Nanobody mutations against a sterol binding protein

A tyrosine, set in a helix with a methionine, a leucine and an arginine, marks the surface we study here. It belongs to our target, a sterol binding protein from Thermoplasmata, or possibly one domain of it. Every structure and binding effect below is a computational prediction, not a measurement.

The target sequence: MTMEEQLRGLIDKFNKKMAEDEKMRDEVKHLTKTVNIDLDTEKYSFKLENAEIFDFSCTALNEADVVITSTPENLQKLLDKELRPMRAYLTKKITIKGKIQDLMFLKKFF

The starting binder, a nanobody: QVQLQESGGGLVQAGGSLRLSCTYSGQTSGILALGWFRQAPGKERETVATIQIKTGKAQYADAVKGRFTISRDNAKDTVYLEMNSLKPEDTAVYYCASLTVDDDDEPTYNWGQGTQVTVSS

This is the structural model for those sequences.
């Protein structure tokens, strides 16, 4: 099992939700961010613009606006709803380098 | 629930300085961020400065950049706002607030009662 397939699934779910829920889309449509996801042995990146995630890659960008750091185990728990996003941040099971608004994206992404 | 109590407001001459303090207590383990907000008469409450709990990173409104500094003393459960080069436009009630996660993983604000800052020319 690879985190790539699960992350692509999460991105598809996010993009569908943004297309279907105008209120949710309005909350994020002004964000323009580059994102790195660092899972120790696995690295990913994508772009967020106009409430859409695109340009997913299995590599990290040299610099990103938001850097999400975790482990494959904790990411799996987030996907399985065994770990809640804000509580994961508070207990350092996920760390985020970015602005306060980027915490709100975390809640919507997971 | 988080309780917040502000102090340090008062009357000051333009160009002067004040330091606001806010102690927080209660269910503080869920705090994501702390901040200072202000509301002048007839205006909406606006963000002045925020500080993230886990990183210590601060953000400021454009109107106060370079003049105000937010900081936190973890040992005293206290957040500060150092206000320098004060202008009459800074006159407002200043509120301390926490962005706190509830039982549903939902961020909500908790507010203090406010402290008056008056800047005379």
């Amino acid at each position: 099992m690879t985190m790539e397939e699960q992350l692509r699934g999460l991105i598809d779910k996010f993009n569908k939700k943004m297309a279907e829920d105008e209120k949710m889309r309005d909350e994020v449509k002004h964000l323009t961010k580059t994102v790195n996801i660092d899972l120790d042995t696995e690295k990913y990146s994508f772009k967020l613009e106009n409430a859409e995630i695109f340009d997913f890659s299995c590599t990290a960008l040299n610099e990103a606006d938001v850097v999400i750091t975790s482990t494959p185990e904790n990411l799996q728990k987030l996907l399985d709803k065994e770990l809640r996003p804000m509580r994961a941040y508070l207990t350092k099971k996920i760390t985020i380098k970015g602005k306060i608004q980027d915490l709100m994206f975390l809640k919507k992404f997971f | 629930q988080v309780q917040l109590q502000e102090s340090g407001g008062g009357l000051v001459q333009a160009g002067g300085s004040l330091r606001l303090s806010c102690t927080y207590s209660g269910q503080t383990s869920g705090i994501l961020a702390l901040g200072w907000f202000r509301q002048a008469p007839g205006k909406e409450r606006e963000t002045v400065a925020t500080i993230q709990i886990k990183t210590g990173k601060a953000q400021y409104a454009d109107a106060v950049k370079g003049r105000f500094t937010i900081s936190r003393d973890n040992a005293k459960d206290t957040v500060y706002l150092e206000m320098n080069s004060l202008k009459p436009e800074d006159t407002a009630v200043y509120y301390c607030a926490s962005l706190t996660v509830d039982d549903d993983d939902e961020p909500t604000y908790n507010w203090g009662q406010g402290t008056q800052v008056t800047v005379s020319s």

Numbering runs sequentially along each chain, without an antibody scheme. The binder meets the target through three loops, CDR1, CDR2 and CDR3. We compare each mutant with the parent, meaning the best design so far.

Modeling suggests that L32F/K57T loosens binding relative to the parent. In the parent, Leu32 of CDR1 rests against the target's Met86, Tyr89 and Leu90, while Lys57 of CDR2 has no lasting contact. A rigid ring may fit that hydrophobic patch less well, but the mutant cannot be placed reliably, so this is conjecture.

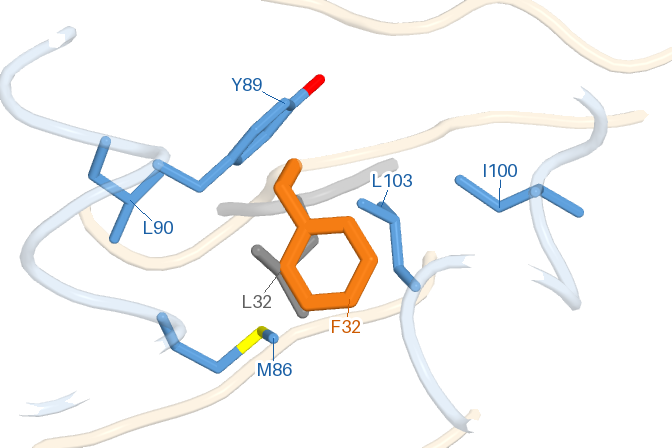
L32F near the target's Met86, Tyr89 and Leu90, with the old side chain gray, the new one orange and target residues blue. Throughout, dashed lines are the polar contacts of just the one model drawn; only those that persist from model to model count as bonds in the text.

With L32I/A33V on the binder, predicted binding goes down. Ala33, next to Leu32, normally lies against the target's Ile100. Both replacements branch close to the backbone and could crowd a snug fit, though no trustworthy complex emerges to show it.

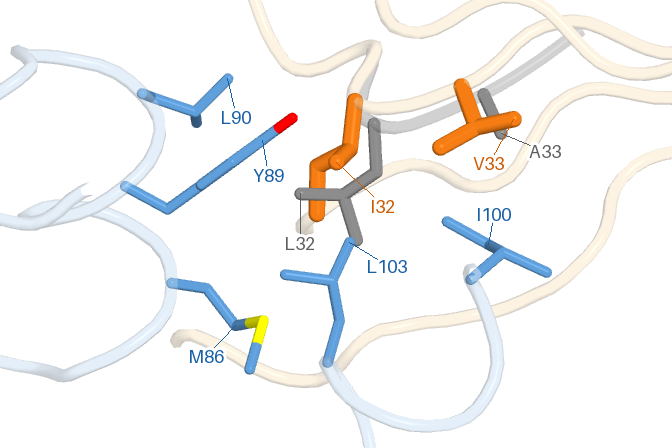
L32I/A33V with the target's Met86, Tyr89, Leu90 and Ile100.

Evaluated next is G30D/D105Q, which is predicted to hurt binding. Gly30 of CDR1 only grazes the target's Arg87 and Leu90. Asp105 of CDR3 is far more engaged, lying against the target's Arg84 and Met86 and hydrogen bonding to the backbone of Met86 and Arg87. A short carboxylate suits backbone NH groups near the start of a helix, and the longer, neutral glutamine may not. The mutant's position on the target is uncertain.

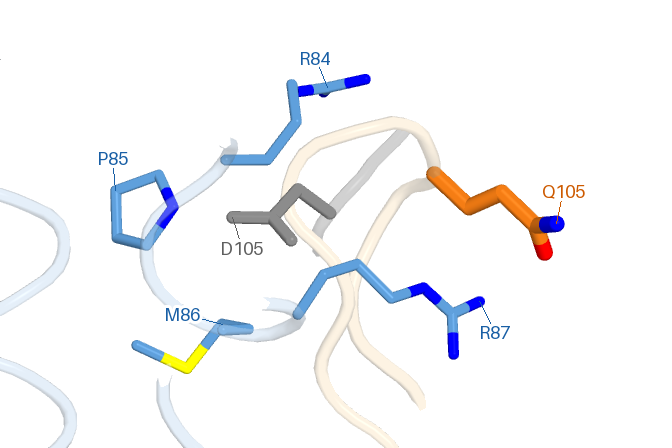
D105Q, laid onto the parent's pose, with the target's Arg84, Pro85, Met86 and Arg87.

I'd call S29T/L32F a loser for predicted binding. Ser29 of CDR1 just brushes the target's Leu90, and again the binding geometry is unresolved. Phe32 is common to two weaker mutants, which makes it a suspect without isolating it.

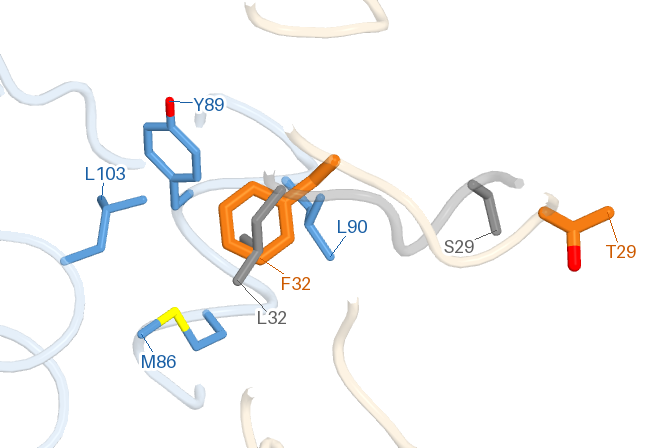
S29T/L32F with the target's Met86, Tyr89 and Leu90.

What E106P/T108S does, basically, is reduce predicted binding by a large margin. In the parent's CDR3, Glu106 forms a salt bridge with the target's Lys107, and Thr108 makes no steady contact. Proline removes the charge and restricts the loop's backbone. Either could matter, but we have no dependable structure to inspect.

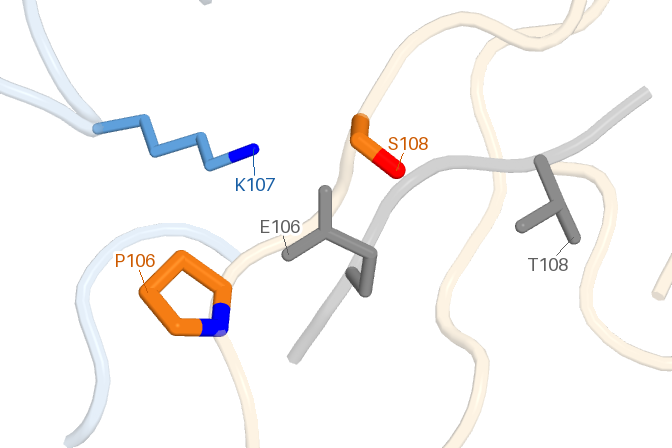
E106P/T108S with the target's Lys107.

Computed for G30D/K57L: tighter binding. Where glycine hardly touched, Asp30 forms a salt bridge with the target's Arg87, while Leu57 comes just within reach of the target's Gly98. The new charge pair is the likelier cause, although the mutations arrive together. This also points to Gln105 as the trouble in G30D/D105Q. The mutant becomes the parent.

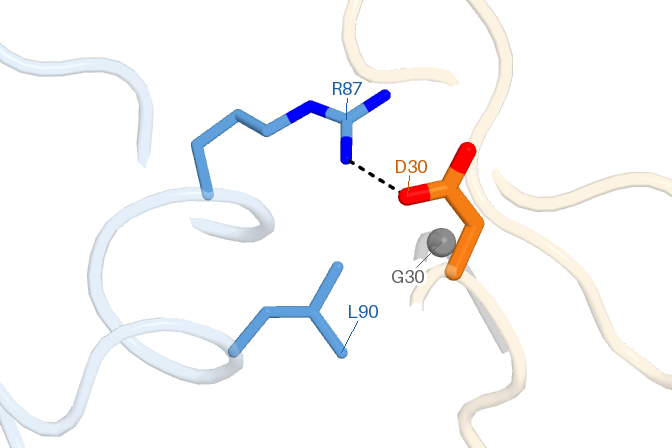
G30D with the target's Arg87 and Leu90.

The modeled complex suggests that E106D leaves binding about the same. Aspartate is one carbon shorter than glutamate but keeps the salt bridge to the target's Lys107, whose flexible side chain can presumably adjust. We keep Glu106.

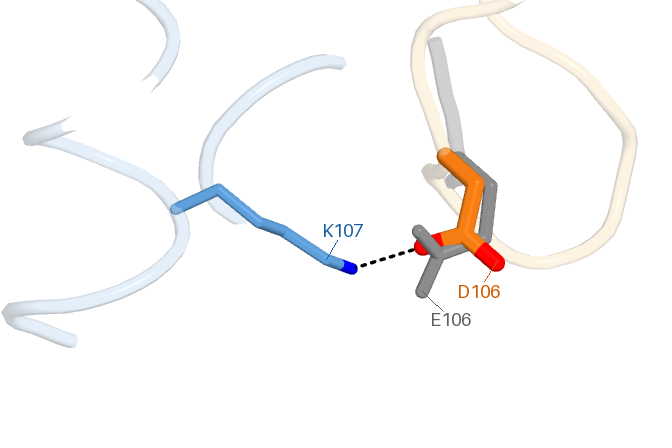
E106D with the target's Lys107.

Put D30Y/D104Y on the binder, and predicted binding falls. Tyr30 gives up the salt bridge to the target's Arg87 for a glancing contact with Leu90. In CDR3, the backbone of Asp104 had hydrogen bonded to the target's Arg84, whereas Tyr104 merely skims Lys107. Neither ring finds much packing to repay the lost polar contacts.

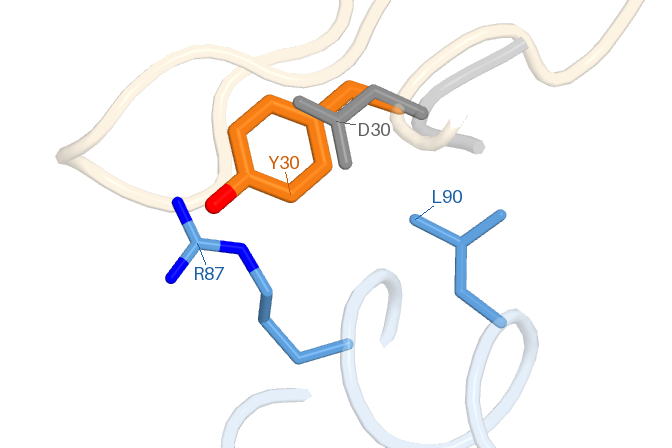
D30Y with the target's Arg87 and Leu90.

We evaluate D30G/K54N, and the prediction is that it hurts binding. Returning to glycine removes the bridge to the target's Arg87. In CDR2, Lys54 had lain along the target's Tyr89 and Leu90 and hydrogen bonded to the Leu90 backbone. Asn54 bonds to the backbone of both and touches the target's Lys92, but no longer packs on Tyr89 or Leu90. The binder's Gln59 also loses its bond to the target's Ile100 backbone. The added polar contact apparently cannot cover these losses.

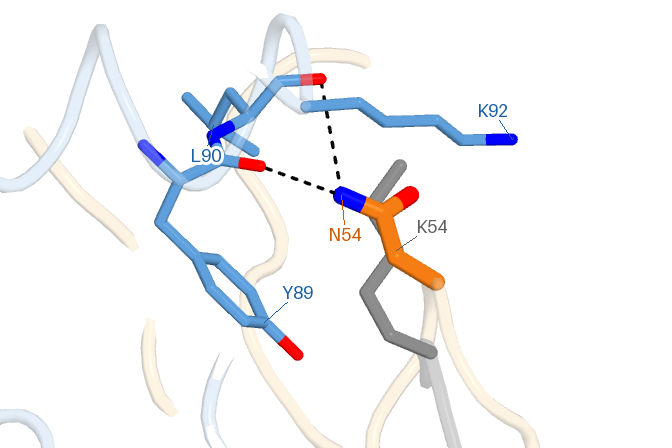
K54N with the target's Tyr89, Leu90 and Lys92.

On the computed evidence, I'd call Q59L/P107I a heavy loser. Gln59 of CDR2 leans on the target's Lys99 and makes that backbone bond to Ile100, which a leucine side chain cannot do. Pro107 stiffens CDR3 and sits against the target's Met86 and Met104. Two separate footholds change at once, and with no convincing pose we cannot divide the blame.

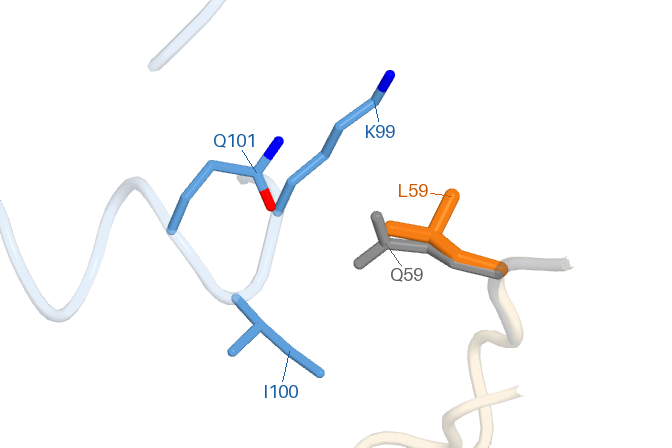
Q59L, laid onto the parent's pose, with the target's Lys99, Ile100 and Gln101.

The basic effect of S29W/A33K is to cut predicted binding sharply. Tryptophan adds great bulk where the binder only brushes the target's Leu90, and lysine puts a long, charged chain where alanine meets the target's Ile100. Crowding or a buried charge is plausible, but the mutant's placement is too uncertain to tell.

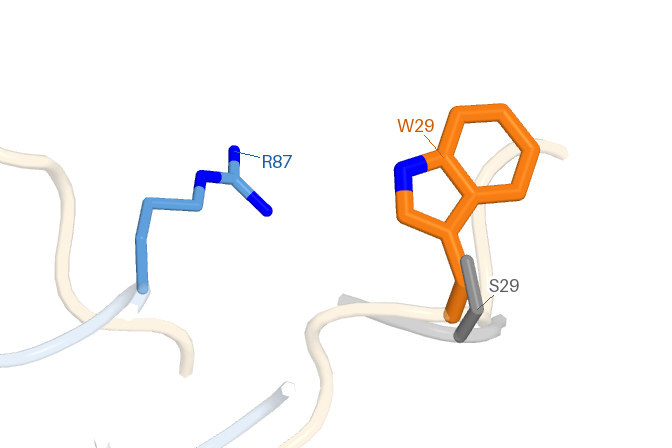
S29W, laid onto the parent's pose, with the target's Arg87.

For K54L, the computation gives tighter binding. Leu54 loses the hydrogen bond to the target's Leu90 backbone, keeps the packing on Tyr89 and Leu90, and adds packing on Lys92. We can infer that hydrophobic contact is worth more here than the bond, and removing a positive charge near Lys92 may help too. This mutant is the new parent.

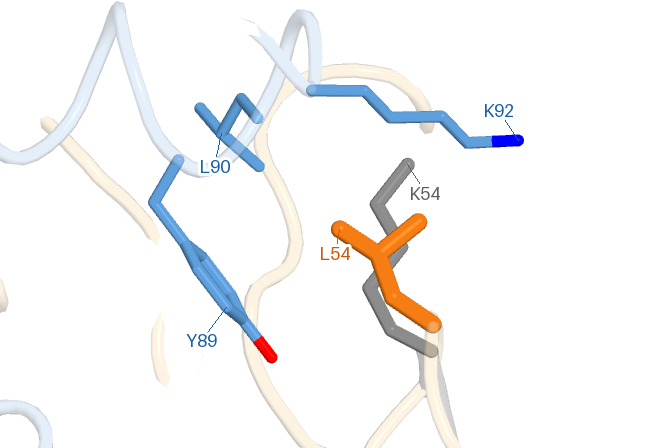
K54L with the target's Tyr89, Leu90 and Lys92.

The model indicates that D30T/D105A loosens binding. Thr30 cannot form the salt bridge to the target's Arg87. Ala105 retains its own backbone bond to the target's Lys107, but loses the salt bridge Asp105 makes to that lysine in this parent, along with the contacts to Arg84, Met86 and Arg87. The interface also shifts: the binder's Leu32 trades the target's Leu90 for Leu103, and its Pro107 leaves Met86. New contacts from the binder's Asp102 and Asp103 do not appear to compensate.

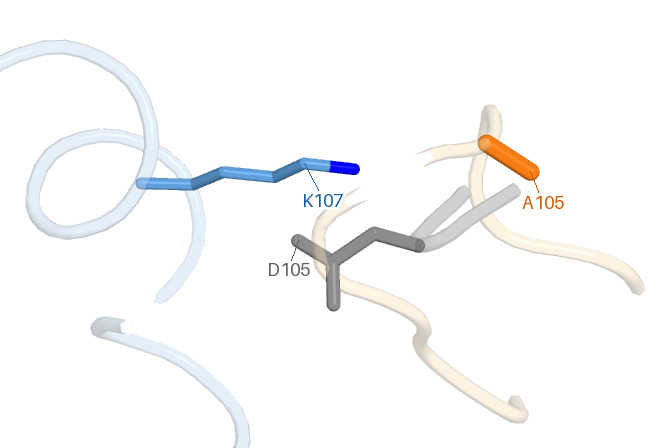
D105A with the target's Lys107, the parent laid onto the mutant's pose.

L54V/E106D on the binder sends predicted binding down. Val54 still meets the target's Tyr89 and Lys92 but falls short of Leu90. Asp106 keeps the salt bridge to the target's Lys107, and the binder's Asp104 gains a backbone bond to it. Since E106D alone was neutral in the previous parent, the shorter valine is the probable cause.

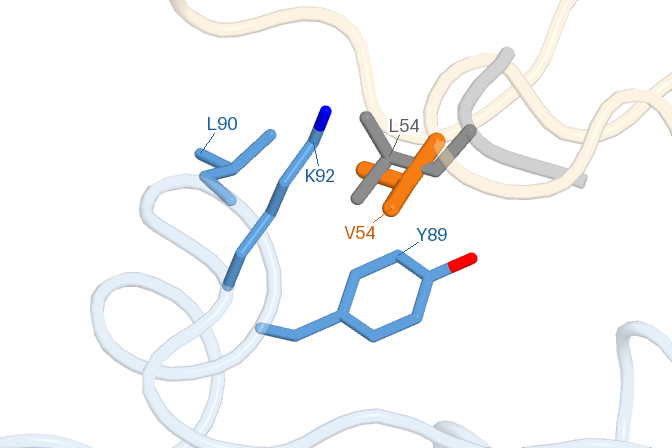
L54V with the target's Tyr89, Leu90 and Lys92.

Evaluation of S29D/L32F predicts that it hurts binding badly. Asp29, like serine, scarcely reaches the target's Leu90. Phe32 keeps leucine's contacts with the target's Tyr89 and Leu90 and adds Met86, Leu103 and Met104. However, in CDR3 the backbones of Asp103 and Asp104 lose their bonds to the target's Arg84, and that of Asp105 its bond to Lys107. Perhaps the ring wedges in at that loop's expense. More contact at one position need not improve the whole interface.

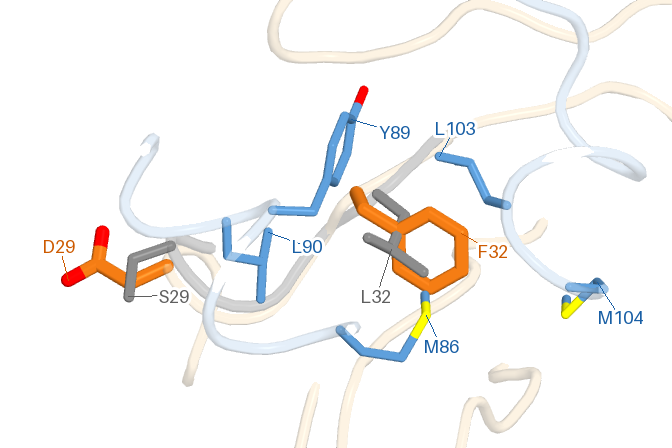
S29D/L32F with the target's Met86, Tyr89, Leu90, Leu103 and Met104.

I'd call D104F roughly neutral for predicted binding. The backbone bond to the target's Arg84 disappears, and the ring only skims Arg84 and Lys107. This position seems tolerant, suggesting that D30Y/D104Y suffered mainly from losing Asp30. The parent keeps Asp104.

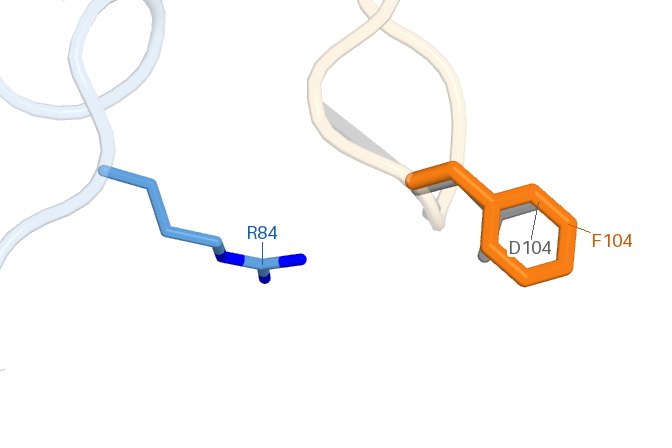
D104F with the target's Arg84.

What Q52N does in the model is reduce binding. Gln52 of CDR2 hydrogen bonds to the target's Gly98 backbone and packs against Ile100. The shorter Asn52 does neither, bonding to the target's Tyr89 instead. The binder's Thr50 and Gln59 also lose their contacts with Ile100, while its Leu32 picks up the target's Leu103. Glutamine's reach seems to keep this side of the interface seated.

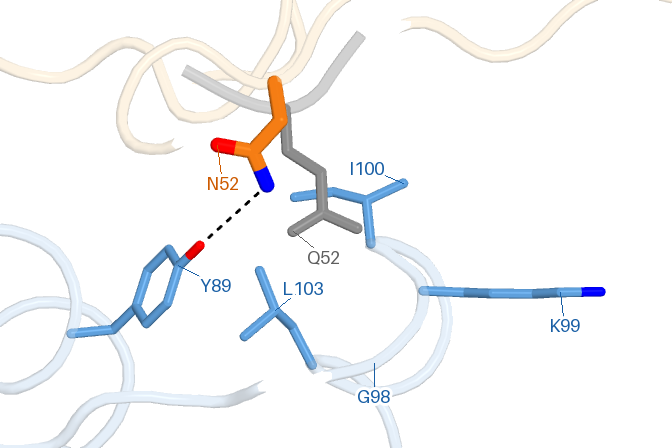
Q52N with the target's Tyr89, Gly98, Lys99 and Ile100.

Computed for D103E/Y109W, both in CDR3: tighter binding. Glu103 makes the same backbone bond to the target's Arg84 as aspartate did, and neither tyrosine nor tryptophan at 109 touches the target steadily. The contacts do not explain the gain. Both mutations are carried forward.

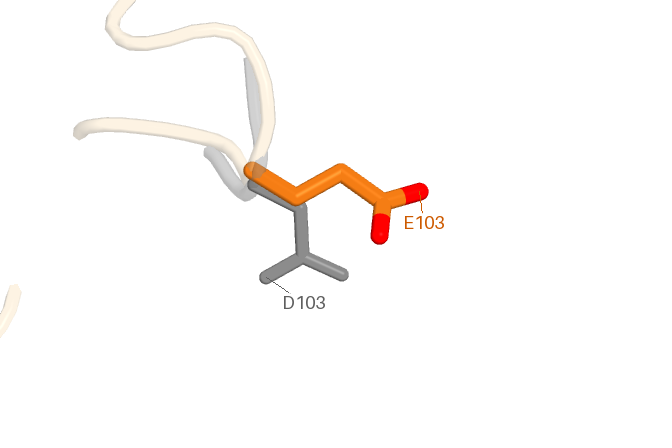
D103E, with no target residue close enough to be drawn.

That mutant is the best design overall. It carries G30D/K54L/K57L/D103E/Y109W, is predicted to bind far better than the start, and has a confidently modeled interface.

Its sequence: QVQLQESGGGLVQAGGSLRLSCTYSGQTSDILALGWFRQAPGKERETVATIQILTGLAQYADAVKGRFTISRDNAKDTVYLEMNSLKPEDTAVYYCASLTVDEDDEPTWNWGQGTQVTVSS

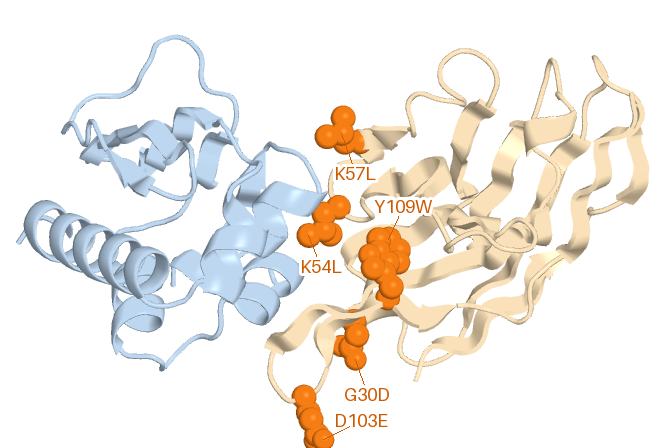
The final complex, target pale blue and binder pale orange, with side chains that differ from the start as orange spheres.

So what does this target want? At its basic residues, the predictions favor well-placed acids: the binder's Asp30 facing Arg87, and Asp105 bonding to the backbone of Met86 and Arg87 while pairing with Lys107. Either acid serves at binder position 106, although that salt bridge is absent from the final model.

On the hydrophobic patch around the target's Tyr89 and Leu90, they favor leucines at binder positions 32 and 54, with Val101 alongside and Pro107 against the target's Met86 and Met104. Around the target's Gly98 and Ile100, they favor a small Ala33 and glutamines at 52 and 59, long enough to reach the target's backbone. The binder's 103 and 104 meet Arg84 through their own backbones, and 104 tolerates a different side chain.

The predictions argue against shortening the binder's Gln52 or Leu54 and against removing the acids at 30 and 105. They also disfavor phenylalanine at 32, larger residues at 33 and proline at 106. Of these warnings, only the one about Gln52 rests on a single mutation, so hold the others more loosely.